# Side-chain swaps in a nanobody against the UPF0235 protein EDR02_08970

The target is EDR02_08970, a bacterial protein of the UPF0235 family, possibly represented here by only one domain. Its binding site brings together the N-terminal segment, a neighbouring stretch of strand and the C-terminal helix.

Target sequence: MRAILSDHPDGAVIEILCQPGAVRNELVGVHSDALKIRLSAPPERGRANRMLCGYVAEVLGVSRGDVRVQSGTRSRRKRLLVVAKSAKDVLVKVADALHRQA

Starting nanobody: QVQLQESGGGLVQPGGSLRLSCAASGSSFSSLIMGWYRQAPGKQREPVAISFNEDSIVYAEPVKGRFTISRDNAQNKVYLQMNSLKPEDTAVYYCWLHDSDGRRNSWGQGTQVTVSS

Backbone model:
Amino acid sequence: MRAILSDHPDGAVIEILCQPGAVRNELVGVHSDALKIRLSAPPERGRANRMLCGYVAEVLGVSRGDVRVQSGTRSRRKRLLVVAKSAKDVLVKVADALHRQA
Amino acid sequence: QVQLQESGGGLVQPGGSLRLSCAASGSSFSSLIMGWYRQAPGKQREPVAISFNEDSIVYAEPVKGRFTISRDNAQNKVYLQMNSLKPEDTAVYYCWLHDSDGRRNSWGQGTQVTVSS
């Protein structure tokens, strides 16, 4: 699979490559056909997963409960479900966030 | 420093076609998000087409089905094929790229596209 985002009956699914233990949360870009995100959480997957969903919700302007780990809970490569958003809407928000960084 | 050079703009009649191109120079890139934005007079710059990779492409609704983004990863080029042009497509078109490894954004200088009878 090479699609970074796909539509889902409940919203959209994002392929994520997670890098915990960073200085701050950052939306990095595309790497290995996934959206790469650095997280300031420790590598412990429960902490990182909660922070990942919170950060993605912030980037997309949606509620924290609207972003859920669909698969890859114990892996750096994860799939997140974003409820009630199309893949197109998510991609536009991601692009907006990327070009706002200095 | 990455430099972006657009070309292919111009004056065209409604229903006509143009092909914009953009070449990145100065640095090699391993992961690129590439796209086209446009800005009409008095309006904010808006996305037109963005390619996150070969299989993750988004188009603005007004251009869907008429514009096609494509990329040449070996040469770090991106293209925008613009068909069935309308007067509302008149704008300055900007090439944009995001280098994920350097976490840097680059904008071209823009190329004018004018669609007029």

Residues are numbered sequentially along each chain, without an antibody numbering scheme. All structures and outcomes are computed predictions, untested by experiment. Each trial applies one or more swaps to the binder and is compared with the baseline, the best design so far.

## Trial 1: Y59R + N105Y

Y59R + N105Y sharply lowers predicted affinity relative to the starting design. In CDR3, N105 hydrogen-bonds to the backbone of target L98 and H99, whereas tyrosine only packs against target H99 and A102. In CDR2, Y59 grazes target K88, and arginine finds no lasting partner. The lost hydrogen bonds may matter, but the swaps cannot be separated.

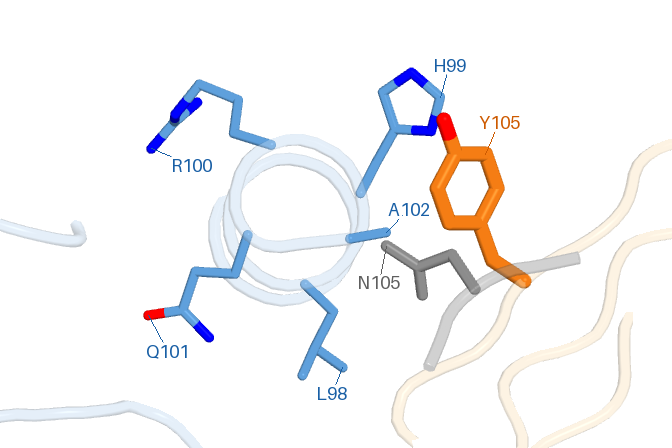
N105Y beside target L98, H99 and A102, with the old side chain gray, the new one orange and the target's residues blue. The close-ups each come from a single predicted structure, whose polar contacts are dashed; the text follows the consensus of the predictions, so the two can differ.

## Trial 2: E54D

The E54D variant is predicted to bind far more weakly. E54, in CDR2, forms a salt bridge with target R2. Aspartate keeps the charge but is a methylene shorter, which may limit its reach. The variant cannot be placed reliably on the target, so this explanation is tentative.

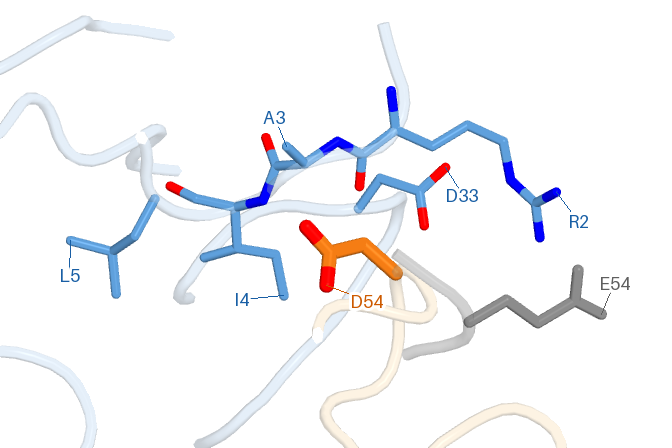
E54D near target R2, A3 and I4, with the variant laid onto the earlier pose.

## Trial 3: S100N

With S100N, modelled binding deteriorates. S100, in CDR3, rests against target G29 and hydrogen-bonds to the backbone of V30. Asparagine keeps both interactions and adds packing on V30, but binder W96 loses contact with target H99. The larger side chain may nudge the loop out of place.

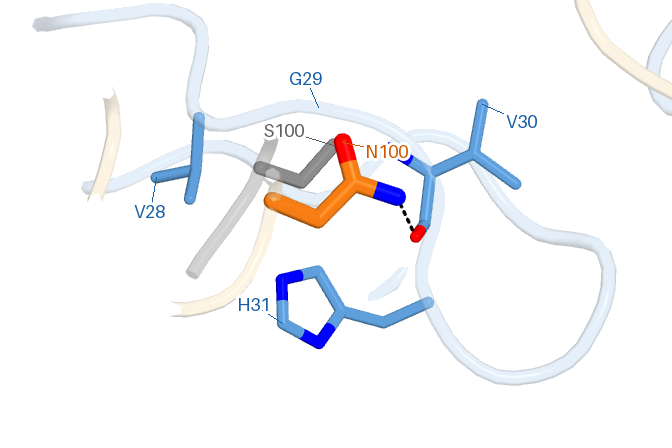
S100N beside target G29 and V30.

## Trial 4: I33V + N53D

If I33V + N53D is made, binding is likely to be much poorer. N53, in CDR2, packs on target I4 and hydrogen-bonds to target D33 and the R2 backbone. Aspartate loses these contacts and brings a negative charge close to D33, a plausible source of repulsion. In CDR1, valine keeps the isoleucine's contact with target V30 but not with G29.

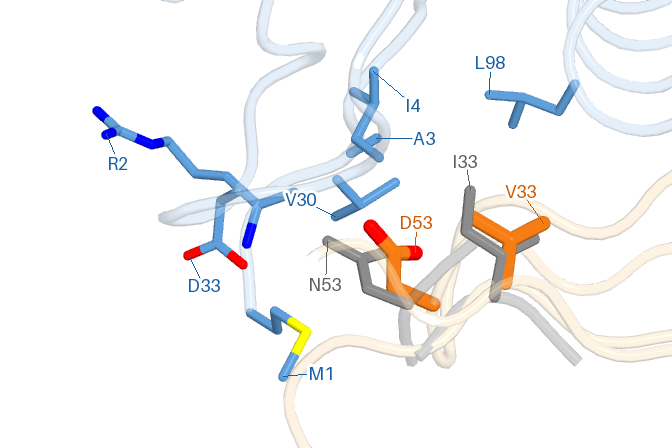
I33V + N53D with target R2, I4, V30 and D33.

## Trial 5: I33L + V58P

I33L + V58P makes the predicted interaction much weaker. Leucine also retains target V30 and loses G29. V58, in CDR2, lies against K88, L91 and V92 of the target helix, while proline only brushes L91. Binder F52 and N53 change contacts too, perhaps because proline constrains the backbone, although neither swap is isolated.

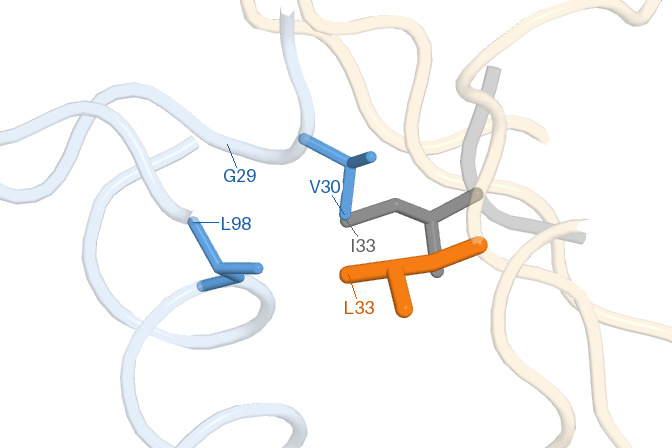
I33L beside target G29 and V30.

## Trial 6: D55E

D55E keeps predicted affinity at about the baseline level. D55, in CDR2, packs on target R2 and forms a salt bridge with it. The longer glutamate loses that bridge but lies along target M1, R2 and A3, so broader packing may compensate. The swap is not retained.

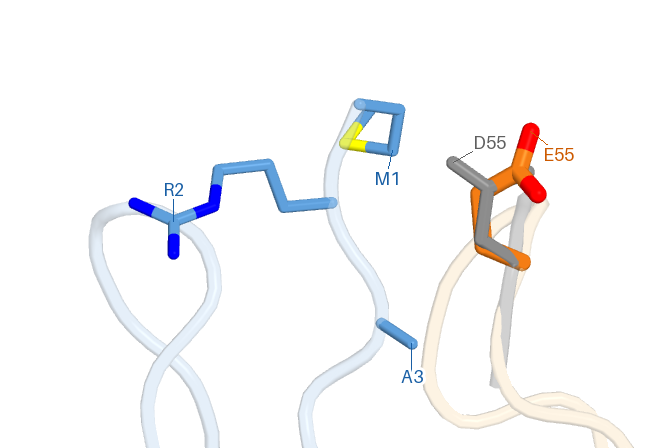
D55E beside target M1, R2 and A3.

## Trial 7: N53H

N53H is a strongly affinity-reducing change in the prediction. It replaces the small amide that links the target's R2 backbone and D33 with a bulkier ring. No dependable pose emerges, so a poor fit in this polar niche can only be inferred.

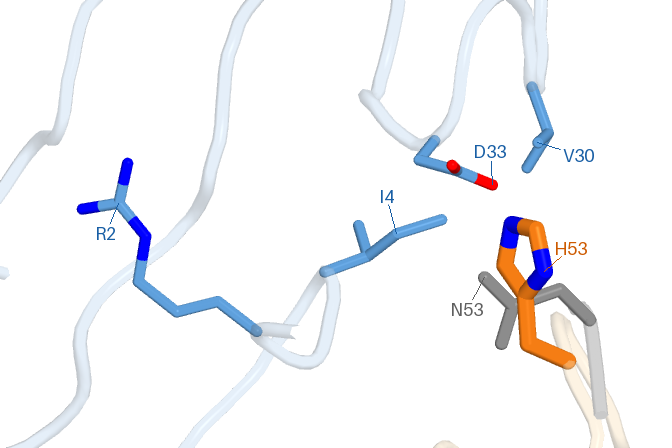
N53H with target R2, I4 and D33.

## Trial 8: I33V + D55R

With I33V + D55R, modelled binding holds roughly steady. Valine again touches only target V30. Arginine gives up the salt bridge to target R2, but packs along M1, R2 and A3 and hydrogen-bonds to the M1 backbone. Tolerance of I33V here suggests that N53D was the main liability in trial 4. The starting design remains the baseline.

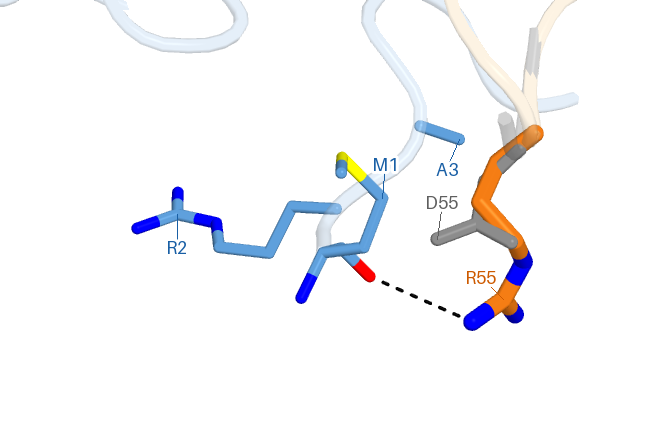
D55R beside target M1, R2 and A3.

## Trial 9: H98Y

If H98Y is made, binding is likely to be better. Like histidine, the CDR3 tyrosine hydrogen-bonds to the target's V28 backbone and packs on L98. It also packs on V28 and hydrogen-bonds to Q101, while binder Y37 gains a hydrogen bond to target H99. The longer polar aromatic appears to span strand and helix more fully. H98Y joins the baseline.

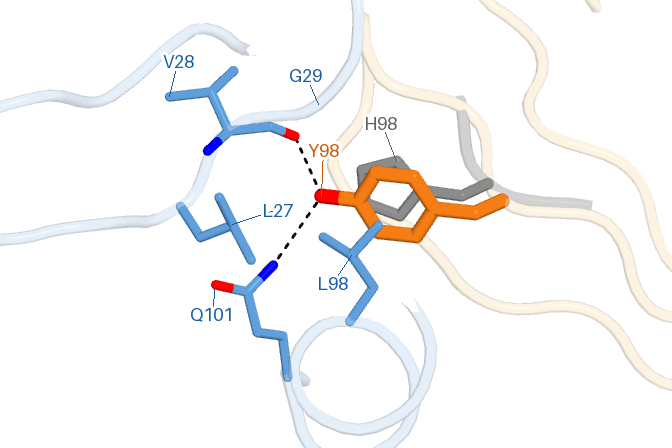
H98Y with target V28, L98 and Q101.

## Trial 10: E54D + S56I

Relative to the new baseline, E54D + S56I makes the predicted interaction far weaker. Neither acid at position 54 now has a stable target contact. S56, in CDR2, hydrogen-bonds to the target's I4 backbone, while isoleucine only packs on I4 and L91. Losing the hydroxyl may be costly, but E54D alone was already unfavorable.

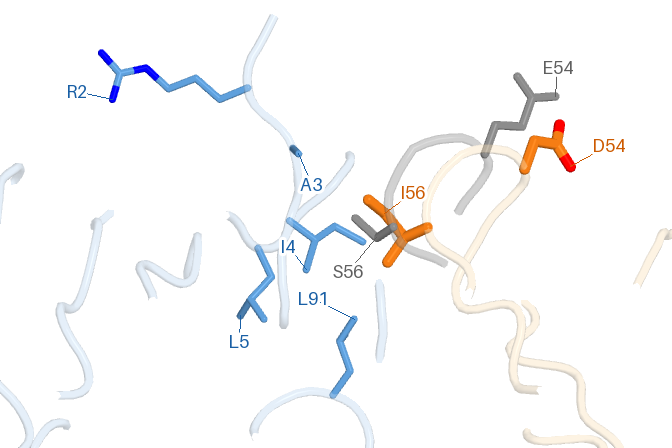
E54D + S56I near target R2, I4 and L91.

## Trial 11: F52V + S56A

F52V + S56A greatly lowers predicted affinity. F52, in CDR2, covers a hydrophobic patch of target V30, L91, V94 and A95, whereas valine reaches only I4 and L91. Alanine cannot make the serine's side-chain hydrogen bond, and binder N53 loses its contacts as well. Either swap could have loosened the loop.

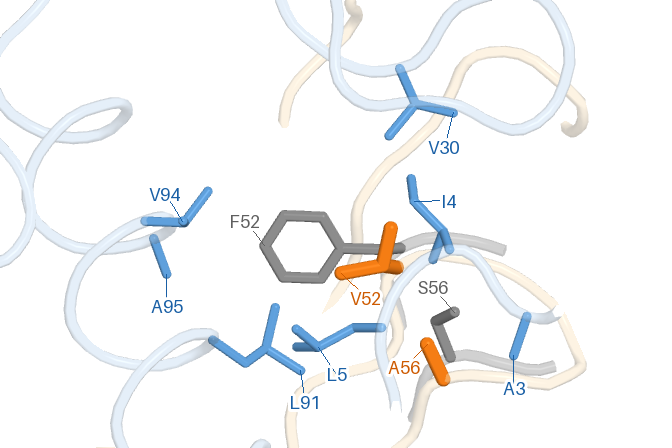
F52V + S56A with target I4, V30, L91, V94 and A95.

## Trial 12: D55R

On the H98Y baseline, D55R is predicted to reduce affinity. Aspartate now only packs on target A3, while arginine extends along M1, R2 and A3 and hydrogen-bonds to the M1 backbone. These added contacts do not explain the decline.

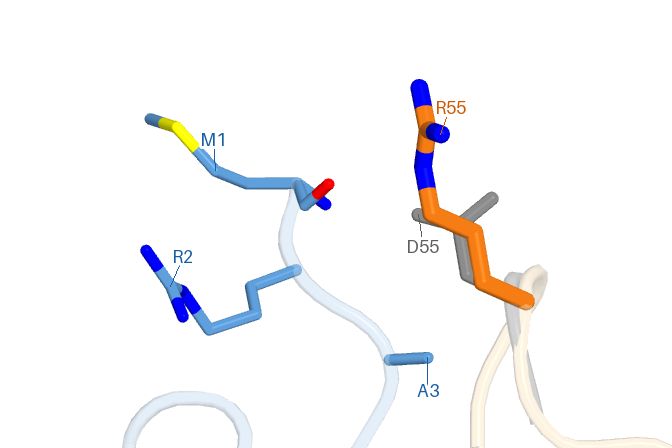
D55R alongside target M1, R2 and A3.

## Trial 13: D55R + V58A

With D55R + V58A, modelled binding improves. Arginine again bonds to the target's M1 backbone, and alanine preserves the valine's packing on K88 and L91. Binder I50 gains contact with target L91, F52 with L5, and S56 a hydrogen bond to the L5 backbone. Comparison with trial 12 credits V58A when arginine is present, possibly because a smaller side chain lets CDR2 settle closer. Both swaps are carried forward.

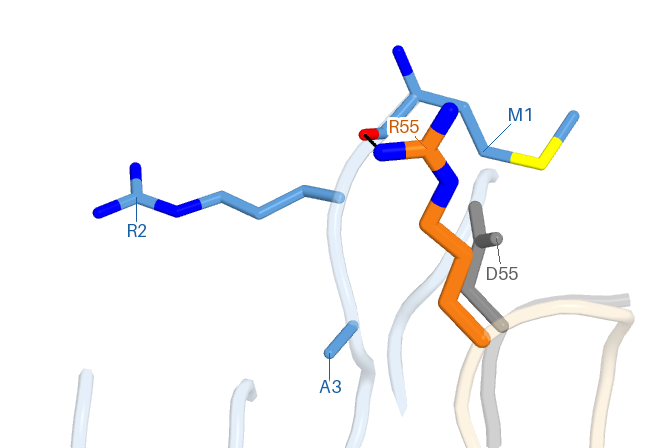
D55R with target M1, R2 and A3.

## Trial 14: R55G

If R55G is made, binding is likely to be far poorer. Glycine loses the arginine's hydrogen bond to target M1 and its packing on M1 and A3, and the binder's Y59 backbone releases target K88. Position 55 seems to need a side chain, although glycine's flexibility may also contribute.

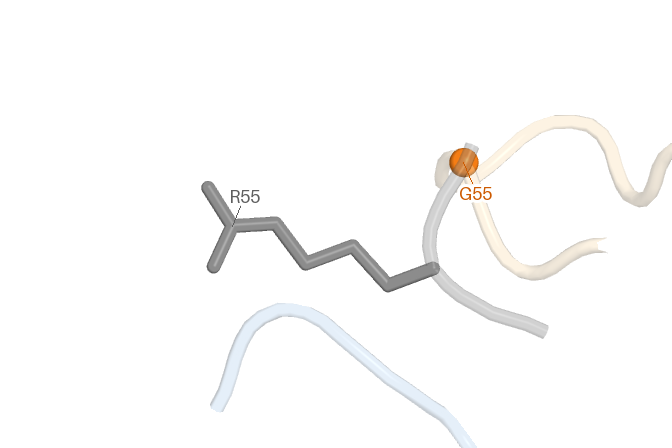
R55G, with the old binder laid onto the new pose and no target residue close enough to be drawn.

## Trial 15: Y98F + S100R

Y98F + S100R makes the predicted interaction much weaker. Phenylalanine lacks the hydroxyl that probably bonds to the target's V28 backbone, and arginine adds bulk where serine fits against G29 and V30. With no trustworthy pose, the share of each swap is unknown.

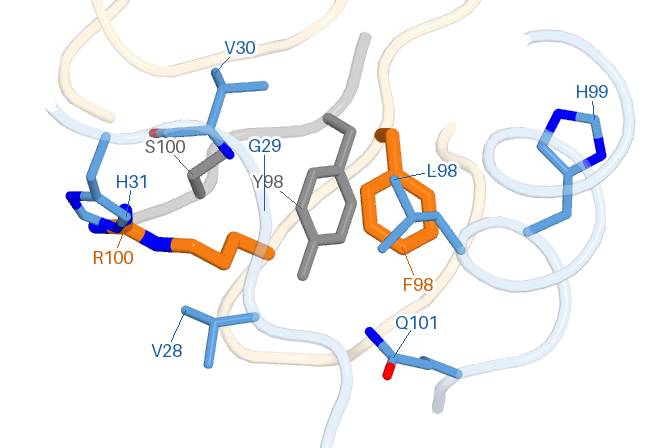
Y98F + S100R near target V28, G29, V30 and L98, with the variant laid onto the earlier pose.

## Trial 16: F52D + S100T

F52D + S100T lowers predicted affinity steeply, and the pose shifts. Aspartate hydrogen-bonds to the backbone of target I4 and L5 but abandons the phenylalanine's packing on V30 and V94. Threonine only skims target V30, losing the serine's hydrogen bond. The new polar contacts apparently cannot offset the combined losses.

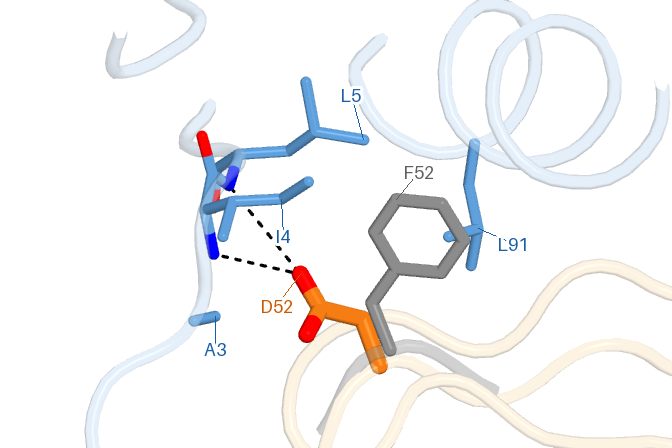
F52D near target A3, I4, L5 and L91, with the old binder laid onto the new pose.

## The resulting design

The best design is that of trial 13, carrying D55R + V58A + H98Y. It is predicted to bind far better than the starting nanobody, with a confidently modelled interface.

Final nanobody: QVQLQESGGGLVQPGGSLRLSCAASGSSFSSLIMGWYRQAPGKQREPVAISFNERSIAYAEPVKGRFTISRDNAQNKVYLQMNSLKPEDTAVYYCWLYDSDGRRNSWGQGTQVTVSS

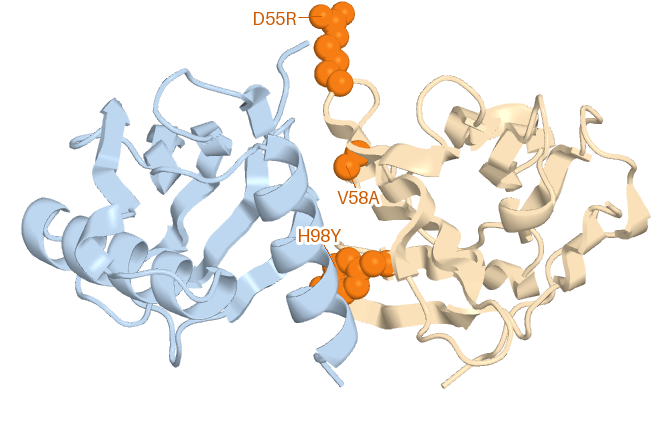
The whole final complex, with the target pale blue, the binder pale orange and side chains that differ from the start as orange spheres.

## What the target wants from a binder

The predictions favor hydrophobic cover of the target helix, flanked by hydrogen bonds to exposed backbone. In CDR2, F52 supplies a large aromatic for target L5, V30, L91 and V94, with I50 packing alongside. Small polar N53 and S56 hold the target's N-terminal segment. Arginine at binder position 55 reaches target M1, but is favored only together with alanine at 58.

In CDR3, the predictions favor tyrosine at 98, between target V28 and L98, and a compact serine at 100, against G29 and V30. Binder Y37, W96, N105 and W107 surround target H99, while E61 and R103 pair with target K88 and E26, respectively.

The swaps to avoid most clearly are histidine at 53, aspartate at 54, glycine at 55 and asparagine at 100. Evidence from paired swaps, which is less certain, also argues against an acid facing target D33, proline at 58, replacing F52 or N105, and removing the hydroxyl at 56 or 98.